# Reshaping a minibinder for GDP-mannose pyrophosphatase

The target is a bacterial GDP-mannose pyrophosphatase.

Target sequence: MSISRWKKIKSREYHKNPFWTYKIDDFIIPSTGFKGVYYYVHTTGSSMIIPVTENNTLLLVKQYRYLNKKFSLEFPCGGVKEGATPEDTALLELREETGYSAESLENVGKFCPFNGVTDEYCHVYLAQKLVKSPKRRMILRRFLFMN

Starting minibinder: EEVVEINLDNFDPDEYKEDLDEYDQVIIILIRFAQKNPSFSPKQIQALLQLVQLMVNSGIDPKKILDLLKSLIDGKASAEEVIIKLIKFFAENR

Structure prediction before any mutation:
Amino acid sequence: MSISRWKKIKSREYHKNPFWTYKIDDFIIPSTGFKGVYYYVHTTGSSMIIPVTENNTLLLVKQYRYLNKKFSLEFPCGGVKEGATPEDTALLELREETGYSAESLENVGKFCPFNGVTDEYCHVYLAQKLVKSPKRRMILRRFLFMN
Amino acid sequence: EEVVEINLDNFDPDEYKEDLDEYDQVIIILIRFAQKNPSFSPKQIQALLQLVQLMVNSGIDPKKILDLLKSLIDGKASAEEVIIKLIKFFAENR
Repeated sequence: MSISRWKKIKSREYHKNPFWTYKIDDFIIPSTGFKGVYYYVHTTGSSMIIPVTENNTLLLVKQYRYLNKKFSLEFPCGGVKEGATPEDTALLELREETGYSAESLENVGKFCPFNGVTDEYCHVYLAQKLVKSPKRRMILRRFLFMN
Repeated sequence: EEVVEINLDNFDPDEYKEDLDEYDQVIIILIRFAQKNPSFSPKQIQALLQLVQLMVNSGIDPKKILDLLKSLIDGKASAEEVIIKLIKFFAENR
């Protein structure tokens, strides 16, 4: 049994905004010679934080989800800016969304929020030993395909 | 932006079904389960999250995964036992 990986021929950018890039790849499936076009959303990734307090509680944030027209309880989460790391992003987003920093932060995995549409990986961090760290400014929520 | 605290000791998914999506409810249940099991490690949490992601991406309803996990919370199953039960559930419900 042979499973052929698809091969990118070229990639081009159709649209870019502050949150993501719309890209189109020409590809070939080597085992069949089929040539196709794949439309997708490119991002630089995101970080999600699971903040657990010493009192065994989770800190979530209440967000308005414009596309769903409702409020949602969500883990703190934000997009990784160009030049930043997922870990630094996790600490930044935790502080800006909850007013806490963490003395213990551990990567517990990553996942693809919408793997048919975007190449985004969301990096998940367990945050413990939380310490109050006053917010300095509001950070605009980045576009994520999850939740 | 409002911060909401959820108590892991008595988390009830039905109380939050209108506010949390089912995938996030599964995550909370896994964290609660890990805290009750002293052998539970960050690597085991990672394995469980990846398994749940695979099941959801394969079309399994997160609510069914949530129901299975709720039945395991007070059984004191090891992380390996939870993983095995999820794999069996996945095989039976694909």

Every structure and outcome here is a computed prediction, and none rests on a binding measurement.

## Helix 2 and its neighbours

Problem: What does Gln35→Arg do in the binder's helix 2?

Solution: It is predicted to be advantageous. Gln35 hydrogen-bonds to the target's Asn56. Arginine keeps that bond, adds another to target Gln128 and lies against target Val52. Its long stem and multiple hydrogen-bond donors probably let it serve nonpolar and polar neighbours at once. This mutant becomes the working design.

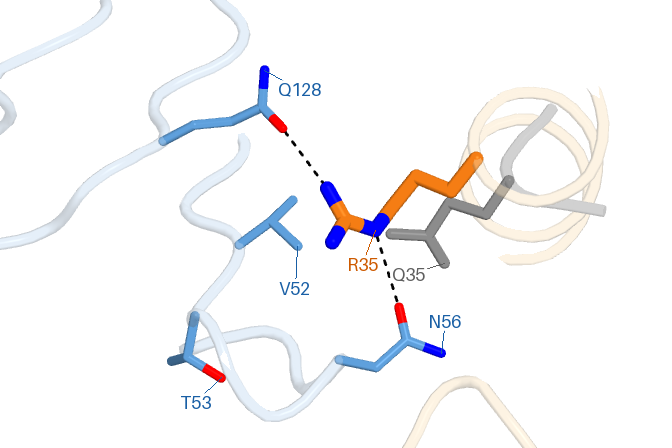
Gln35→Arg near target Val52, Asn56 and Gln128, with the old side chain gray, the new one orange and the target's residues blue. Throughout, dashed lines are the polar contacts of just the one model drawn; the text counts only contacts that most of the models share.

Problem: How does the binder fare with Asp19→Glu in helix 1 and Gln46→Ile in helix 3?

Solution: The mutant ranks lower and is set aside. Glu19 retains the contacts with target Leu73 and gains a salt bridge to target Lys62. Ile46 reaches target Val124 but gives up a backbone hydrogen bond to target Val108, while binder Asp24 leaves target Phe75. A new salt bridge does not guarantee a net gain, and neither substitution can be blamed alone.

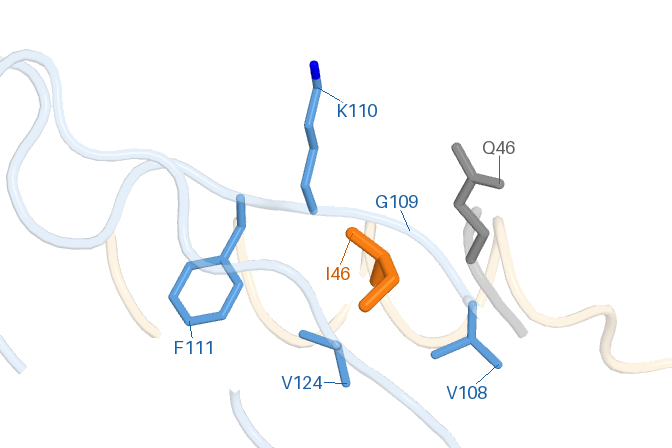
Gln46→Ile beside target Val108, Gly109 and Val124.

Problem: What if Asp19→Leu is paired with Ile28→Val in helix 2?

Solution: This pair is predicted to bind better. Leu19 preserves the backbone bond to target Leu73, adds one to target Ser72 and meets the ring of target Phe71. The smaller Val28 still touches target Leu58 but no longer Phe75. Putting a hydrocarbon beside an aromatic ring plausibly helps, though the two effects cannot be separated. Both substitutions are carried forward.

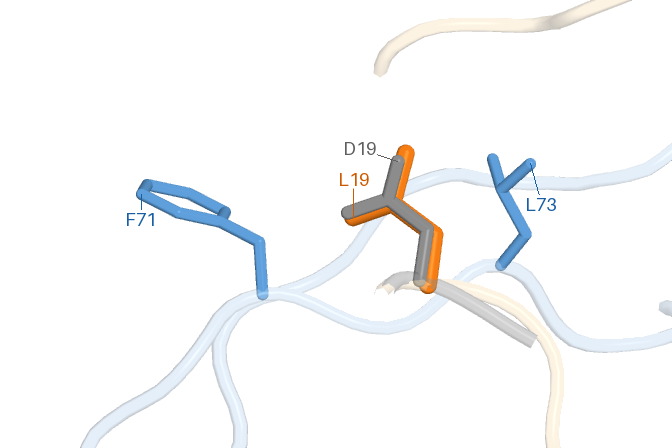
Asp19→Leu beside target Phe71 and Leu73.

Problem: Does Asp24→Gln suit helix 2?

Solution: The prediction is that it is damaging. Asp24 rests against target Phe75, whereas glutamine hydrogen-bonds to the backbone of target Leu73 instead. Binder Ile27 also loses target Ile50. The new bond apparently does not repay what is lost, which includes a negative charge, so Asp24 stays.

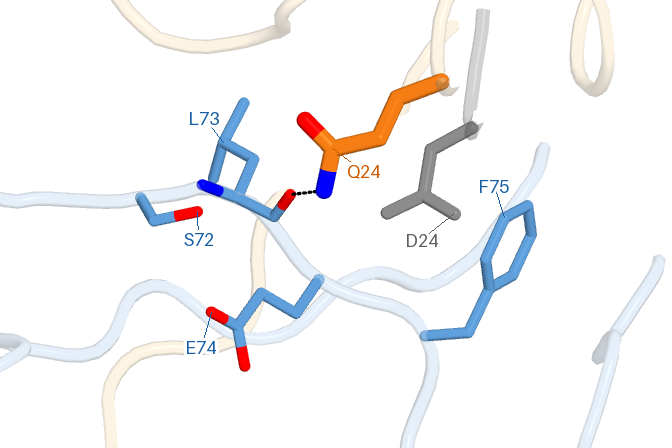
Asp24→Gln near target Leu73, Glu74 and Phe75.

## Helix 3 and strand 1

Problem: What follows from making Gln46→Ile and Gln53→Ile together in helix 3?

Solution: The mutant ranks higher. Ile46 keeps target Val108 and adds Glu106, while Ile53 trades target Phe111 for Val108, Gly109 and Val124. Binder Tyr23 now touches Phe111, and binder Asn57 bonds to the backbone of target Cys112. Branched hydrocarbons seem well matched to these valine-bearing strands. Both join the working design, though Ile46 also appeared in a lower-ranking pair and cannot be credited alone.

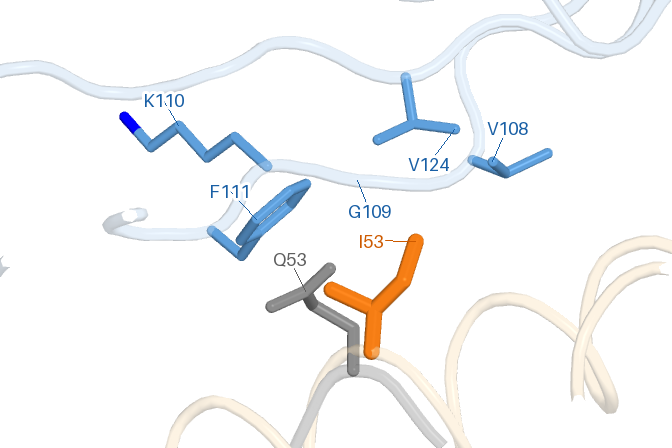
Gln53→Ile near target Val108, Gly109, Phe111 and Val124, with the old binder laid onto the new pose.

Problem: Can the binder take Glu5→Thr in strand 1 along with Asp24→Ser?

Solution: It is predicted to bind worse, and the pair is dropped. Glu5 hydrogen-bonds to target Thr57 and lies along target Leu59, but the shorter threonine only grazes that strand. Ser24 keeps target Phe75 without carrying a charge, and several helix 3 contacts rearrange. Either the lost reach or the lost charge could be responsible.

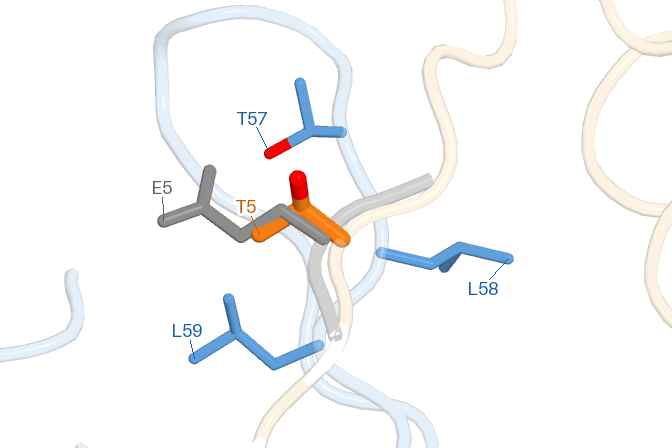
Glu5→Thr opposite target Thr57, Leu58 and Leu59.

Problem: What happens with Leu19→Gln and Ile53→Asp?

Solution: The mutant ranks far lower and is not kept. Gln19 maintains the backbone bond to target Leu73. Asp53, however, abandons target Val108, Gly109 and Val124 for Phe111. A carboxylate is costly to strip of water beside nonpolar groups, which may explain the fall, although position 19 turns polar too.

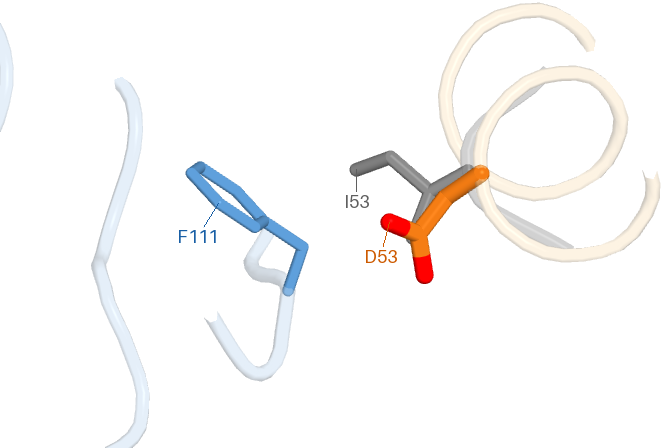
Ile53→Asp beside target Phe111, with the old binder laid onto the new pose.

## The helical face and the paired strand

Problem: How do Leu19→Trp and Asp24→Trp affect the interface?

Solution: Together they are predicted to be severely damaging. Trp19 spreads over the target's Lys62, Phe71 and Leu73, and Trp24 adds target Met48 to Phe75. Meanwhile binder Tyr16 loses Leu73 and binder Tyr23 loses target Phe111. The large rings may make their own contacts at their neighbours' expense. Neither is retained.

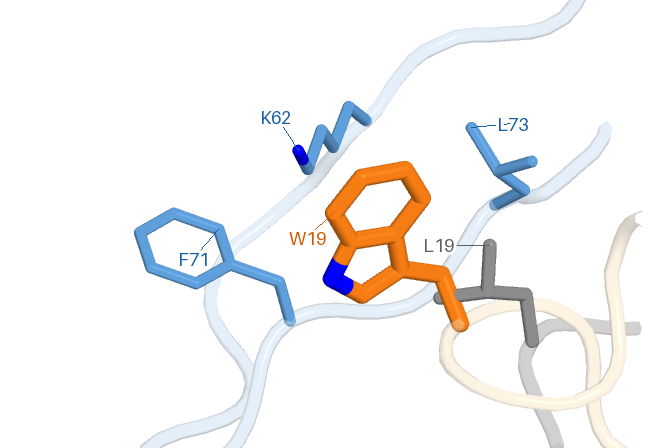
Leu19→Trp beside target Lys62, Phe71 and Leu73.

Problem: What is the effect of Ile31→Ala in helix 2?

Solution: This mutant ranks far lower and is discarded. Ile31 only brushes the target's Ile50, Val52, Leu58 and Leu126, yet with alanine the complex cannot be modelled with confidence, so its new contacts are unknown. Isoleucine may fill space over this nonpolar patch or support the binder's own fold.

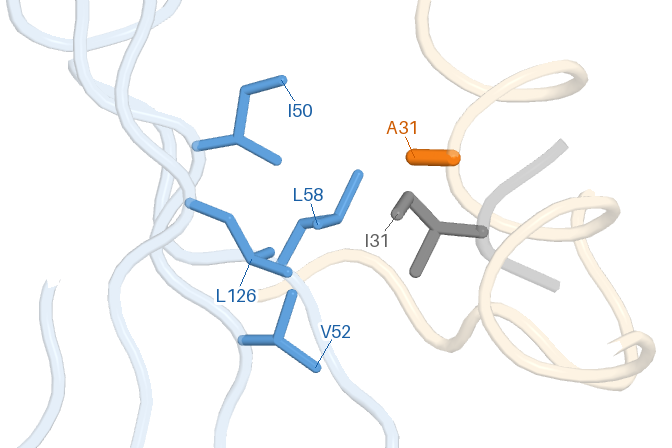
Ile31→Ala near target Ile50, Val52, Leu58 and Leu126.

Problem: Where do Glu5→Ser and Ile27→Val leave the binder?

Solution: Predicted binding is much worse, so the working design stands. Like threonine, Ser5 loses the hydrogen bond to target Thr57 and makes only glancing contact. Val27, in helix 2, still meets target Ile50 and Phe75, while binder Tyr23 loses target Phe111. Both mutants with a short residue at position 5 fall back, suggesting that reach matters, but each carries a second substitution.

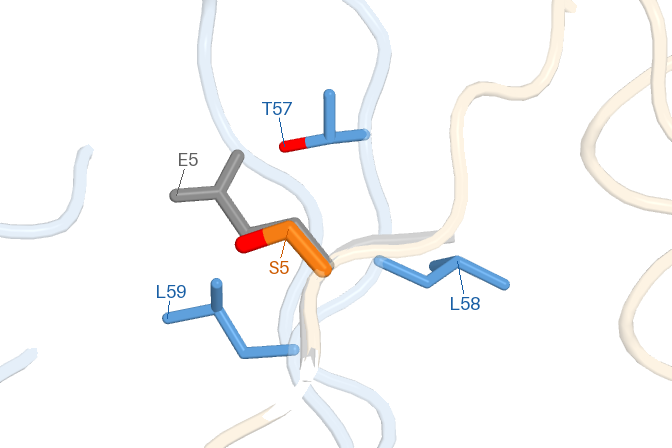
Glu5→Ser opposite target Thr57, Leu58 and Leu59.

Problem: What about Leu19→Met with Leu49→Trp in helix 3?

Solution: A steep drop in rank rules this pair out. Met19 contacts the target's Lys62, Phe71 and Leu73. Leu49 sits among target Ile50, Val108 and Leu126, whereas tryptophan leaves all three for Phe111. Binder Tyr23 and Ile27 lose contacts too. The ring is probably too large for leucine's niche, though methionine may contribute.

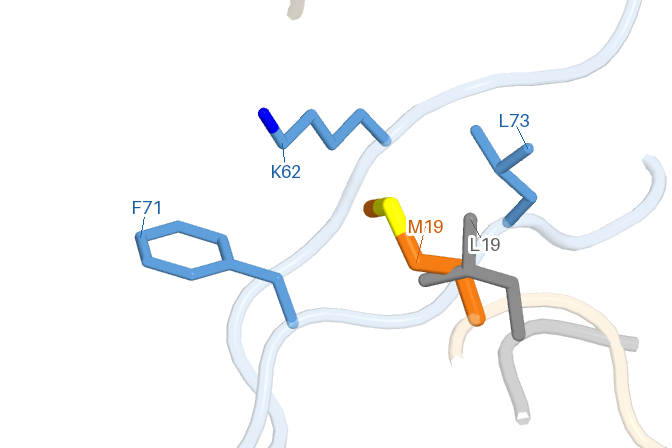
Leu19→Met beside target Lys62, Phe71 and Leu73.

Problem: How do Glu2→Asp in strand 1 and Ile53→Leu compare with the working design?

Solution: They rank lower and are left behind. Asp2 keeps the backbone bond to target Lys62 but no longer lies against it. Leu53 holds target Val124, exchanging Val108 and Gly109 for Phe111, which binder Asn57 then loses. Side-chain shape may matter as well as hydrophobicity, though the shortening at position 2 could also explain the result.

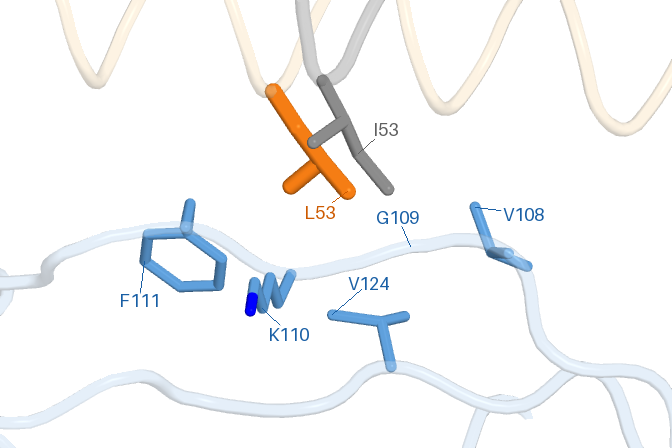
Ile53→Leu near target Val108, Gly109, Phe111 and Val124.

## Around target Phe75 and Phe111

Problem: What does Asp24→Trp do by itself?

Solution: It is predicted to be damaging and is not adopted. Tryptophan again adds target Met48 to Phe75, but binder Tyr23 loses target Phe111 and binder Ile53 loses target Val108. The penalty is smaller than in the double tryptophan mutant, implying that Trp19 adds a cost in that pairing.

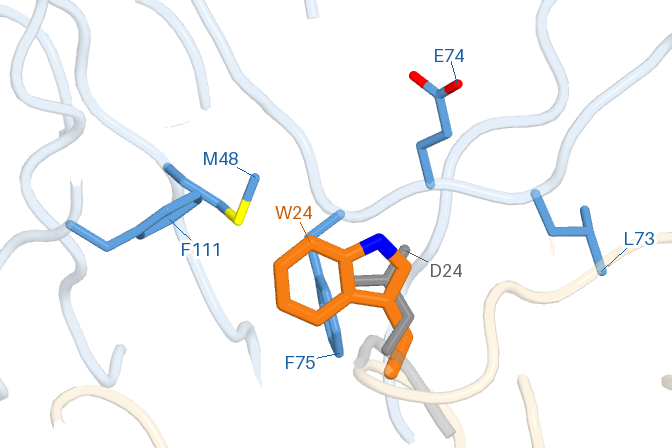
Asp24→Trp near target Met48, Phe75 and Phe111.

Problem: And Asp24→Glu?

Solution: This substitution is predicted to be tolerated, ranking about level, so Asp24 remains. Glutamate keeps target Phe75, and binder Asn57 gains target Lys110. Since the similarly sized glutamine ranks lower, negative charge seems to matter here, although no salt bridge appears to explain why.

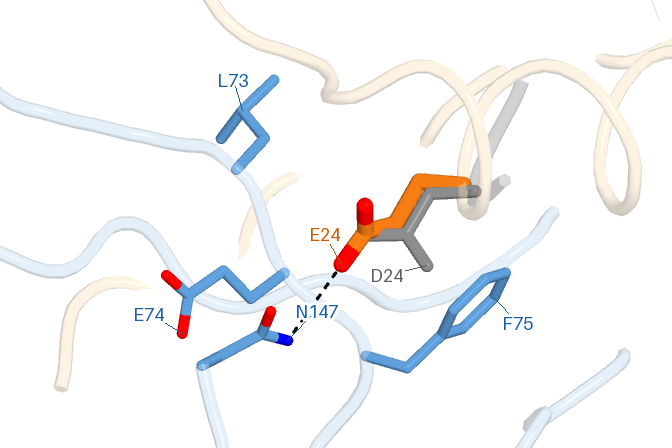
Asp24→Glu near target Leu73, Glu74 and Phe75.

Problem: What comes of Tyr23→Arg in helix 2?

Solution: The mutant is predicted to bind better and becomes the working design. Both side chains lie against target Phe111, so the contacts alone do not explain the gain. A cation–π interaction between arginine's positive charge and the aromatic ring is one possibility.

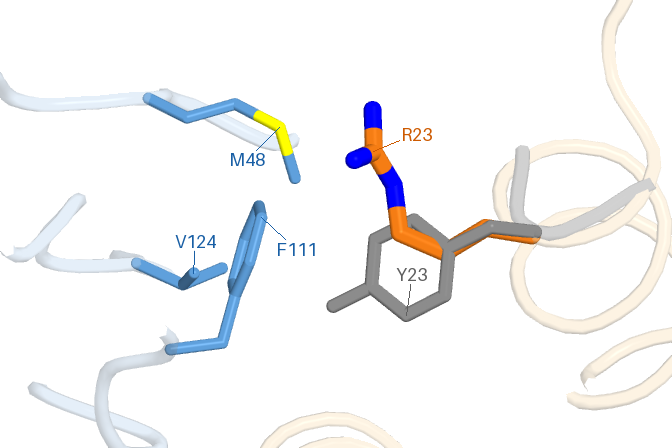
Tyr23→Arg near target Met48, Phe111 and Val124.

Problem: With Arg23 in place, how does Asp24→Gln behave?

Solution: It ranks far lower and is rejected. Gln24 only skims target Leu73, Glu74 and Phe75. Binder Arg23, Ile27 and Ile46 lose target Phe111, Ile50 and Glu106 respectively, and new contacts elsewhere evidently do not compensate. This again fits a preference for an acid at position 24.

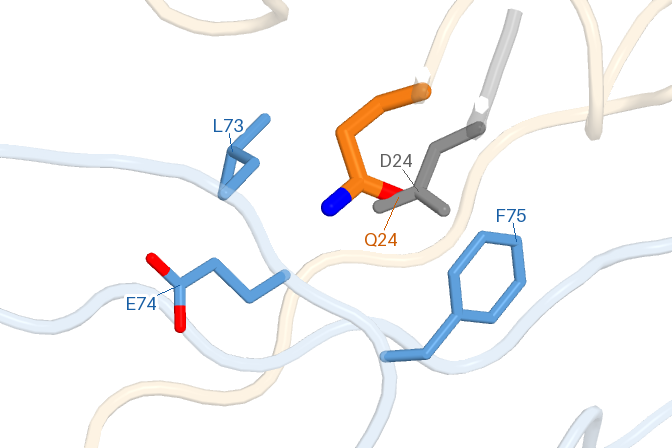
Asp24→Gln near target Leu73, Glu74 and Phe75.

Problem: What if Asp24→Gln comes with Asn57→Gln in the binder's helix 3?

Solution: The pair is predicted to be heavily damaging and is not carried forward. Gln57 moves from target Phe111 and the Cys112 backbone to Phe114 and the Pro113 backbone. Gln24 again makes little contact, and the same neighbouring losses recur. Because Gln24 alone is so costly, we can say only that Gln57 does not rescue it.

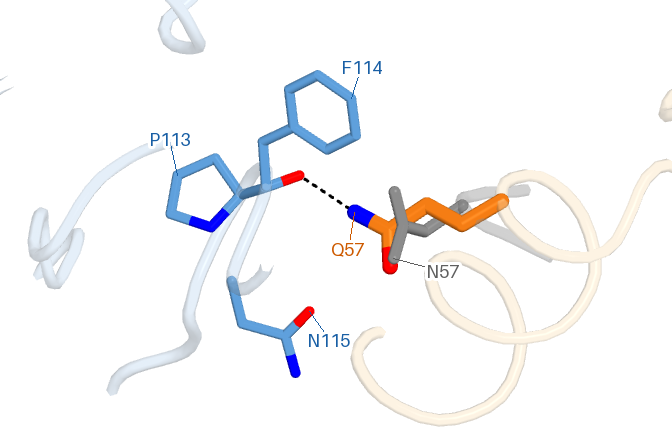
Asn57→Gln near target Pro113, Phe114 and Asn115, with the old binder laid onto the new pose.

## The whole interface

The best design carries Asp19→Leu, Tyr23→Arg, Ile28→Val, Gln35→Arg, Gln46→Ile and Gln53→Ile. It ranks far higher than the starting minibinder, and its interface is predicted with confidence.

Final sequence: EEVVEINLDNFDPDEYKELLDERDQVIVILIRFARKNPSFSPKQIIALLQLVILMVNSGIDPKKILDLLKSLIDGKASAEEVIIKLIKFFAENR

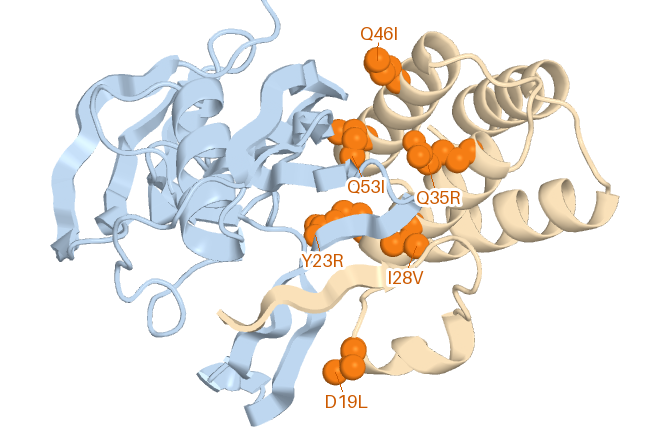
The final complex, with the target pale blue, the binder pale orange and side chains that differ from the start as orange spheres.

The predictions favor a binder that pairs backbone to backbone with target Asn56, Leu58, Leu60 and Lys62, with its Glu5 reaching target Thr57. Its helices should cover the nonpolar surface with medium-sized aliphatic side chains: Leu19 by target Phe71, Ile27 by Ile50 and Phe75, Val28 and Ile31 by Leu58, and Ile46, Leu49 and Ile53 along the patch around Val108. Support for most of these comes from paired substitutions.

Single substitutions give clearer evidence, favoring arginine at binder positions 23 and 35, by target Phe111 and Asn56 respectively, and an acid at 24. They argue against alanine at 31 and glutamine or tryptophan at 24. More tentatively, the predictions disfavor short side chains at 5, tryptophan at 19 or 49, and aspartate at 53.